The target is the protein GrpE from Alphaproteobacteria.

Target sequence: MGGRDPPCTYKFTGIIMQDENKPEKEVEIETVSVDTAKNSTTAPATDAPADITPDAANDDEQNNAAAELDALKAEFNELNDKYLRSVAELENTRRRAALDAESRARNRAMNVAKEFLPVMDAIVAAQKHAPDDAGIQSMARAMESAFAQIGIVKIDSVGQVLNPQFHNAIQVVPAPADANPAPAPNTIVSEMQAGYMFGDSVLRTAMVVVCK

Starting minibinder: SDDDIDEKDFAGLSEDEKRILKALLKASRELAKNFKDLPPKSLKNAELFLKAFIKLTKKIMSTFNLSKKLKKKIKSRLKDVIKRYKEQKKKSEQ

Predicted complex (target, then binder):
């Protein structure tokens, strides 16, 4: 009994549980039952339709033509329904293919964006380690400027309350005894490794130390 | 020489891929520029940036579906950056 938050399964995987349409060709059986054959046996006195066979044959030809027309209409409707379903399936296939192509391109970009992180870490380390090296500082600023247009943004950490979506707490320490005001529980007091976003996606969570 | 890269050379790339590639090309230009003015004591640290930049460039070329023209241009830019670094390293050793 985990008491866990339910997993976020709100991604619309369940809207597909529609009724599975069976071919409804068996639905037309009712036209045959309209023949009321049971009454014909109870009314043999009306055999006159049999004596007027030429008129009955003409009526049978008209009824056969009407039945053929109805059958053709049903066939056309069935074919039209198949066509409309095929068009809808094609549209869905095209939409899925476009979404898949976007996802693959996004994954390639993410894969490469992650490789920028070691360079970003090297820049931060160089700035911190060699603050008086004007050449390194100039190069670091130039690289940061060039990378700014990629859309990699540092995740805010120190001073924030831990958010597991963006931060990975690797250590918990006591709140500073003399802090005024005392920080709220799970406030980030130190950043061990910077985290980064690429657009609205997390490239890497920040590795942080939080207080109790 | 850098103006030979046309917007049509980026055809087939997503907007994210275009931004990343343009950032790489800008960074190559900035590295070459900064190596020209680099103090001799900074060369060892600058090699760290160069190694990371080479690794990043190779990752982009193996990951993105790039045309032959664009791959050739990127390789040319990388060779220029390396050439600038070697020139400055040679000056500092004299």
């Amino acid at each position: 009994m985990g008491g866990r938050d339910p997993p976020c399964t709100y991604k619309f995987t369940g809207i597909i549980m529609q009724d599975e349409n069976k071919p409804e060709k068996e639905v037309e059986i009712e036209t045959v039952s309209v023949d009321t054959a049971k009454n014909s046996t109870t009314a043999p006195a009306t055999d006159a339709p049999a004596d007027i066979t030429p008129d009955a044959a003409n009526d049978d030809e008209q009824n056969n033509a009407a039945a053929e027309l109805d059958a053709l209409k049903a066939e056309f409707n069935e074919l039209n329904d198949k066509y409309l379903r095929s068009v809808a399936e094609l549209e869905n296939t095209r939409r899925r293919a476009a979404l898949d192509a976007e996802s693959r391109a996004r994954n390639r970009a993410m894969n490469v964006a992650k490789e920028f992180l070691p360079v970003m870490d090297a820049i931060v380390a160089a700035q911190k380690h060699a603050p008086d090296d004007a050449g390194i500082q100039s190069m670091a600023r130039a690289m940061e400027s060039a990378f700014a247009q990629i859309g990699i943004v540092k995740i805010d950490s120190v001073g924030q309350v831990l958010n597991p979506q963006f931060h990975n707490a690797i250590q918990v320490v006591p709140a500073p005894a003399d802090a005024n005001p005392a920080p709220a529980p799970n406030t980030i007091v130190s950043e061990m490794q910077a985290g980064y976003m690429f657009g609205d996606s997390v490239l890497r969570t920040a590795m942080v130390v939080v207080c109790k | 020489s850098d103006d030979d890269i046309d917007e049509k050379d980026f055809a087939g790339l997503s907007e994210d891929e275009k931004r990343i590639l343009k950032a790489l090309l800008k960074a190559s230009r900035e590295l070459a520029k900064n190596f020209k003015d680099l103090p001799p004591k900074s060369l060892k640290n600058a090699e760290l940036f160069l190694k990371a930049f080479i690794k990043l460039t190779k990752k982009i070329m193996s990951t993105f579906n790039l045309s032959k023209k664009l791959k050739k241009k990127i390789k040319s830019r990388l060779k220029d950056v390396i050439k600038r670094y070697k020139e400055q390293k040679k000056k500092s050793e004299q």

Every structure and binding outcome here comes from computation, and none has been measured.

The first variant, F49S+L56Y, is predicted to impair binding severely. Both swaps fall in the binder's second helix, where Phe49 lies against the target's Ile123, Ala126, Ile136 and Met139, and Leu56 against its Glu115 and Phe116. Afterward, the model finds no reliable pose. Serine gives up a large hydrophobic surface and tyrosine adds bulk, so either could be responsible.

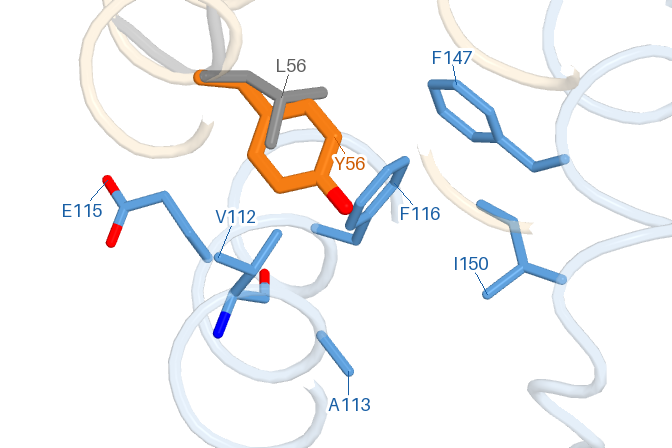
L56Y laid onto the earlier pose near target Glu115 and Phe116, with the old side chain gray, the new one orange and target residues blue. In every panel, a dashed line is a polar contact in that particular model; the text counts only contacts that most of the models share.

With L56F+K59M, the binder is much less likely to bind, by the model, and its placement becomes uncertain. Binder Lys59 normally rests against target Glu115, so methionine removes a positive charge beside an acid. Position 56 again receives a ring, which may be too large for the space leucine fills.

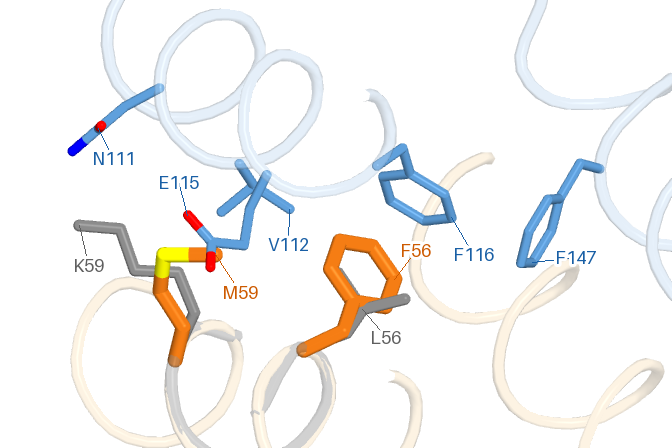
L56F+K59M laid onto the earlier pose near target Val112, Glu115 and Phe116.

In the binder's first helix, I20L+A23I is predicted to destabilize the complex greatly. Ile20 nestles among the target's Ala109, Val112, Phe116 and Ile150, while Ala23 meets its Ala146, Gln149 and Ile150. The new side chains are still hydrophobic, yet no dependable pose emerges. Shape may be the issue, since leucine branches differently from isoleucine and position 23 gains considerable volume.

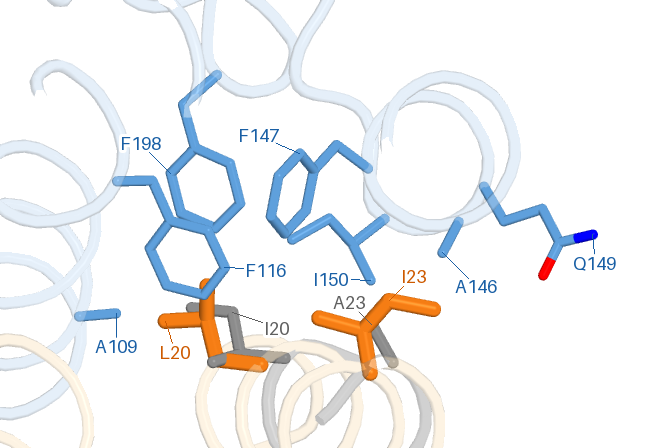
I20L+A23I near target Ala109, Phe116, Ala146 and Ile150.

K22A+F64I sharply weakens predicted binding. Binder Lys22 only grazes target Gln149, while Phe64, in the loop after the second helix, covers target Val112. Losing that broad ring could matter, but the model cannot place this variant with confidence and the swaps cannot be judged separately.

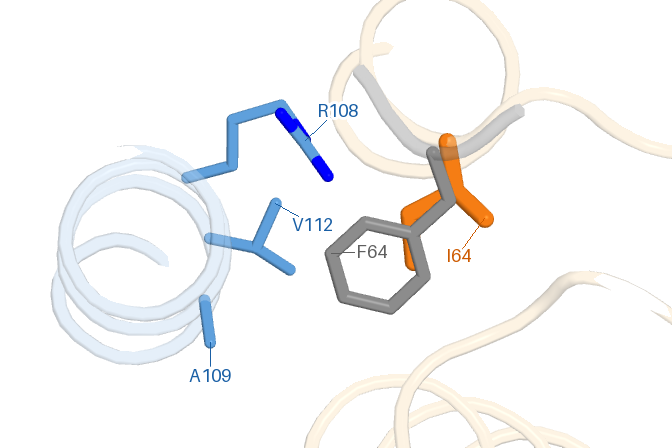
F64I near target Arg108, Ala109 and Val112.

For E17Q+I20L, the prediction is a far less stable complex, with no settled pose. Binder Glu17 forms a salt bridge with target Arg108, which neutral glutamine cannot reproduce. Leucine also reshapes the hydrophobic contact at position 20, so both charge and fit are plausible causes.

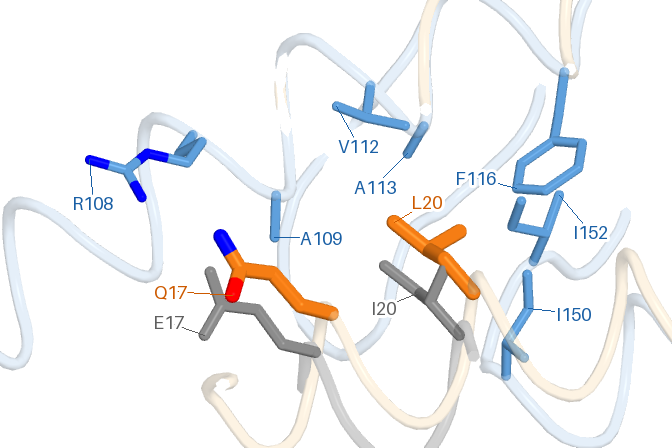
E17Q+I20L near target Arg108, Ala109, Val112 and Phe116.

N45A+L50Y is predicted to improve binding greatly. In the second helix, Asn45 lay against target Ile136, whereas Ala45 sits against target Ala126. Binder Leu38 also picks up target Met139. Alanine favors helices and may suit this nonpolar patch better than a polar amide does. Neither leucine nor tyrosine at position 50 holds a lasting target contact, though an indirect contribution remains possible. Both swaps carry forward into the working design.

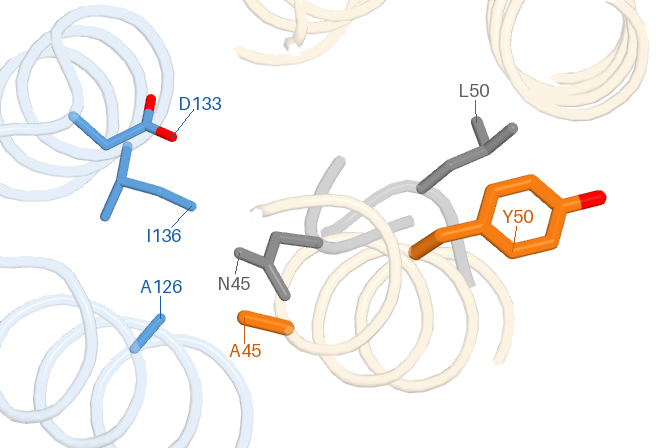
N45A+L50Y with target Ala126, Asp133 and Ile136.

Against this working design, K55E+K59R is far less likely to bind, by the model, and has no trustworthy pose. Both binder lysines face target Glu115, with Lys55 just brushing it and Lys59 resting on it. Arginine keeps the positive charge but changes its shape, while glutamate at position 55 may repel the target's acid.

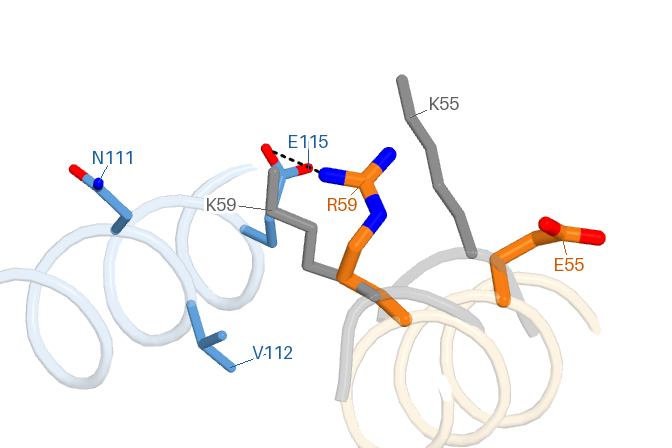
K55E+K59R near target Asn111, Val112 and Glu115.

A23S+F49L is predicted to impair binding. Binder Ser23 hydrogen-bonds to the backbone of target Ala146 and touches Phe147 and Ile150, but leaves Gln149. Phe49, which in the working design covers the target's Val119, Ile123, Met139 and Met143, becomes a leucine that loses Val119 and reaches Ala122 and Ala126. Binder Lys26, Ala27 and Leu31 gain contacts too. These additions bring no net benefit, perhaps because leucine fills the patch less fully or because burying a hydroxyl is costly.

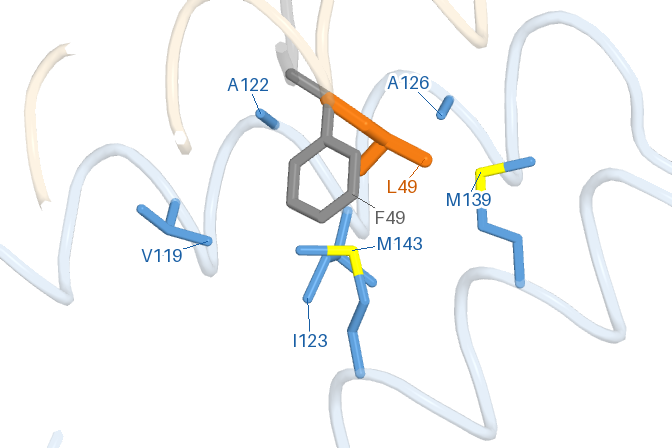
F49L among target Val119, Ala122, Ile123, Ala126, Met139 and Met143.

The pair I60E+F64L is predicted to destabilize the complex severely. Binder Ile60 and Phe64 both lean on target Val112, and without them the model cannot settle on a pose. Leucine preserves some hydrophobic surface, but glutamate puts a charge against a nonpolar side chain, which is probably expensive.

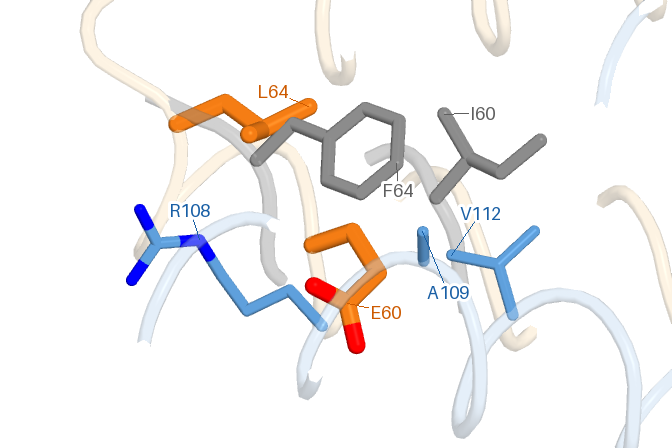
I60E+F64L near target Arg108, Ala109 and Val112.

Predicted binding falls steeply with E17F+N34Q, which yields no credible pose. Phenylalanine removes binder Glu17's salt bridge to target Arg108. Farther along the first helix, Asn34 hydrogen-bonds to target Ser138 and touches Met139. Glutamine keeps the amide, but its extra carbon could carry that group out of position.

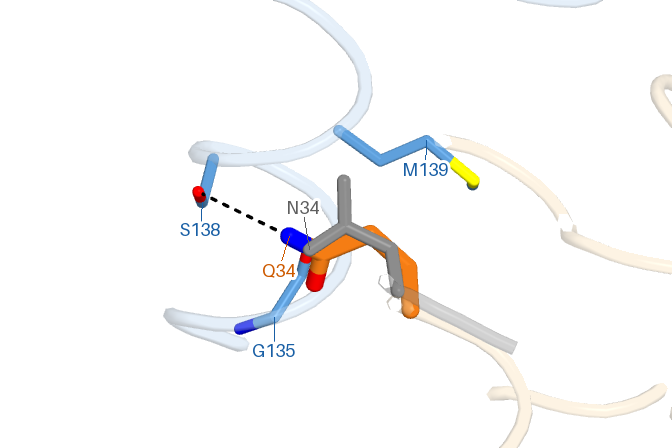
N34Q near target Gly135, Ser138 and Met139.

E17H+F64R leaves the binder much less likely to bind, by the model. The pose moves: binder His17 now meets target Ile136 in place of Arg108, and Arg64 has no stable contact where phenylalanine covered Val112. Binder Asp16 loses its salt bridge to target Arg106 and its contact with Phe198, while Ile20 leaves target Ala109. An acid gone and a positive charge added near the target's arginines could explain the displacement.

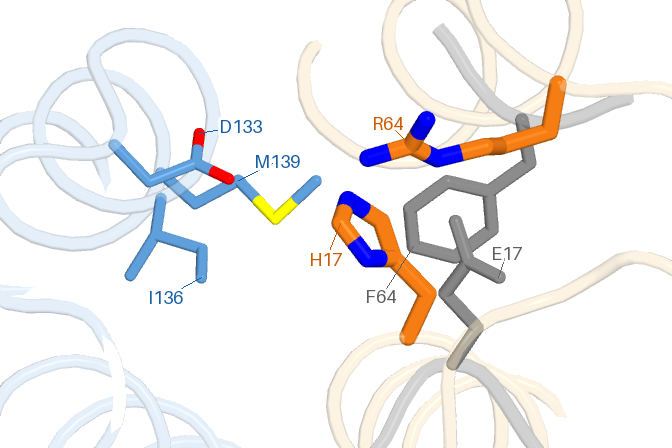
E17H+F64R with the old binder laid onto the new pose, showing target Asp133, Ile136 and Met139.

K41Y+F64L is predicted to destabilize the complex. In the loop between the binder's first two helices, Lys41 had no consistent partner, whereas Tyr41 reaches target His129 and Ala130. Leu64 stays on target Val112, and binder Ala52 gains target Pro118. The contacts do not explain the decline. Because F64L retains a pose here, however, I60E looks like the more disruptive half of the earlier I60E+F64L.

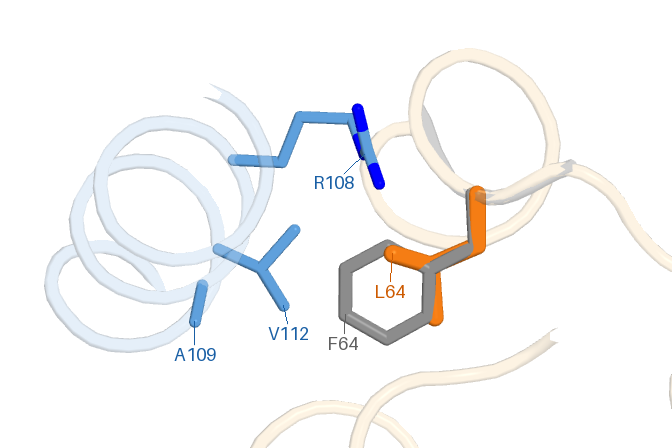
F64L beside target Arg108, Ala109 and Val112.

Applied to the current working design, E17Q+I20L is predicted to impair binding drastically, as it did on the starting sequence. The swaps remove the charge paired with target Arg108 and alter the side chain lying on target Ala109, Phe116 and Ile150. The pose is again unresolved, so the changes at positions 45 and 50 do not appear to compensate.

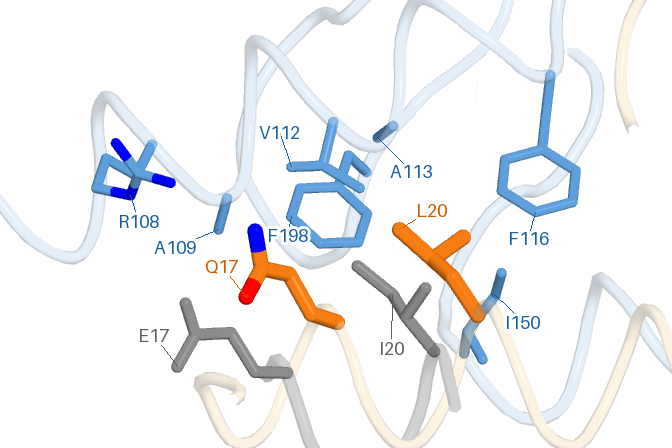
E17Q+I20L near target Arg108, Ala109, Phe116 and Ile150.

By the model, L48F+A52V is less likely to bind. Binder Phe48 makes fuller contact with target Ala122 than leucine did, and Val52 keeps alanine's partner, target Val119. Other binder residues rearrange: Phe49 loses Val119, Ile20 trades Phe116 for Phe198, Ala45 trades Ala126 for Ile136, and Ala46 gains Met139. The added bulk may nudge the second helix out of its seat.

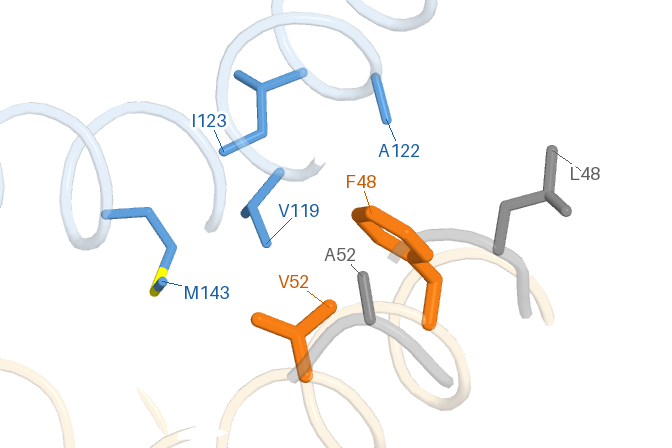
L48F+A52V near target Val119, Ala122, Ile123 and Met143.

E30L+F53M lowers the predicted stability of the complex. Binder Leu30 touches target Ala142 as glutamate did, and Met53, like phenylalanine, only skims target Val119. The differences lie elsewhere. Binder Asn34 and Leu38 lose target Met139, Ala45 moves from Ala126 to Ile136, and Lys59 gains Asn111 and Val112. Looser coverage of Met139 may contribute, though neither swap can be singled out.

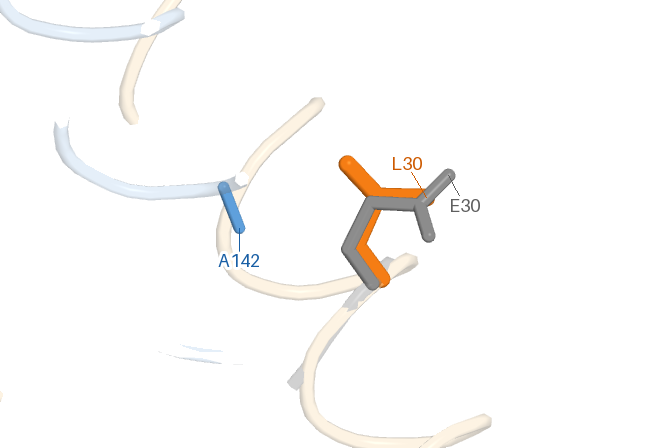
E30L beside target Ala142.

I20V+N34L is predicted to impair binding greatly, leaving the binder's position in doubt. Valine shortens the side chain that reaches target Ala109, Phe116 and Ile150, possibly opening a gap. Leucine resembles Asn34 in size but cannot make its hydrogen bond to target Ser138.

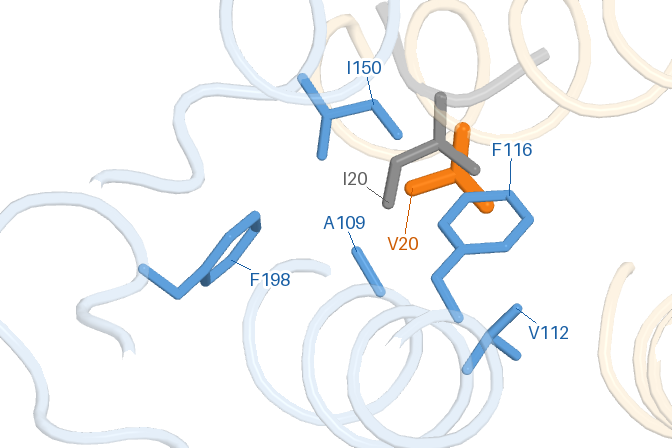
I20V near target Ala109, Val112, Phe116, Ile150 and Phe198.

L38M+S62K is predicted to stabilize the complex. In the binder's connecting loop, Leu38 touched target Gly135 and Met139. Met38 turns to Ala134, and binder Pro40 takes over both former partners. Asn34 leaves Met139 and settles against Ser138, while Glu30 loses Ala142 and Ser42 loses its earlier hydrogen bond to Asp133. Flexible methionine may let the loop seat better. Position 62, in the second helix, has no persistent target contact before or after, but an indirect role cannot be excluded. Both swaps join the working design.

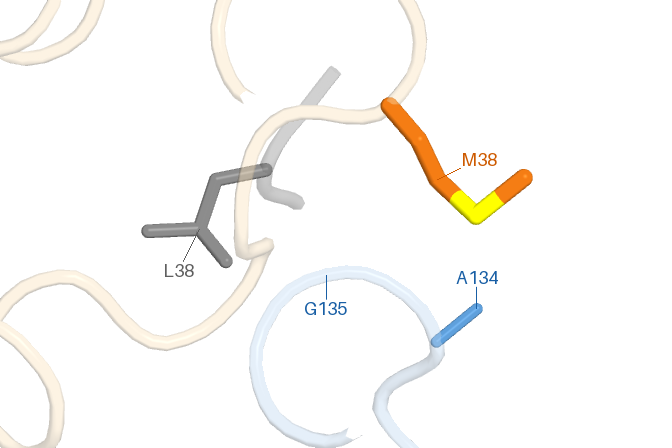
L38M beside target Ala134 and Gly135, with the old binder laid onto the new pose.

The best design overall carries L38M+N45A+L50Y+S62K. It has a confidently modelled interface and is predicted to bind far better than the start.

Final sequence: SDDDIDEKDFAGLSEDEKRILKALLKASRELAKNFKDMPPKSLKAAELFYKAFIKLTKKIMKTFNLSKKLKKKIKSRLKDVIKRYKEQKKKSEQ

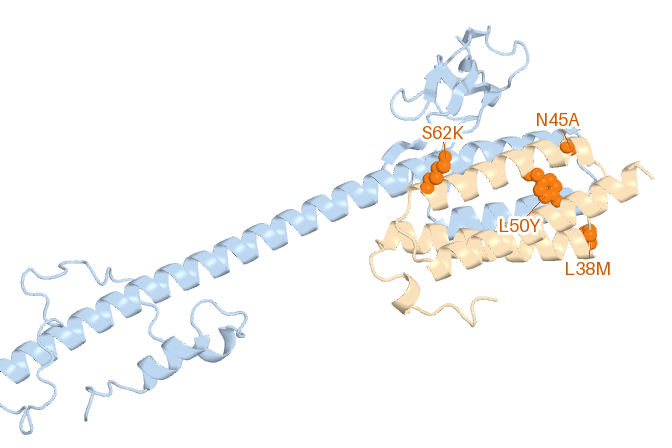
The final complex, with the target pale blue, the binder pale orange and side chains that differ from the start as orange spheres.

The predictions favor a binder that lays closely fitted hydrophobic side chains along GrpE's helices, though the paired swaps leave each position's role an inference. Binder Ile20 meets target Ala109, Phe116 and Ile150. Phe49 covers target Val119, Ile123, Met139 and Met143, while Leu56 lies on Phe116 and Val119, and Ile60 and Phe64 on Val112. Small alanines suit binder positions 23, 45 and 52. Leu31, Phe35 and Pro40 surround target Met139, with Met38 nearby on Ala134.

Around this core, the model favors acids at binder positions 16 and 17 for target Arg106 and Arg108, and lysines at 55 and 59 for Glu115. Binder Asn34 hydrogen-bonds to target Ser138, and the backbone at positions 41 and 42 does the same with Asp133.

The predictions argue against removing those charge pairs, putting charges against target Val112, or enlarging the side chains at binder positions 52 and 56. Even conservative replacements of Ile20, Phe49 or Phe64 appear only in variants with weaker predicted binding, and extra contacts alone are no guarantee of a better modelled fit.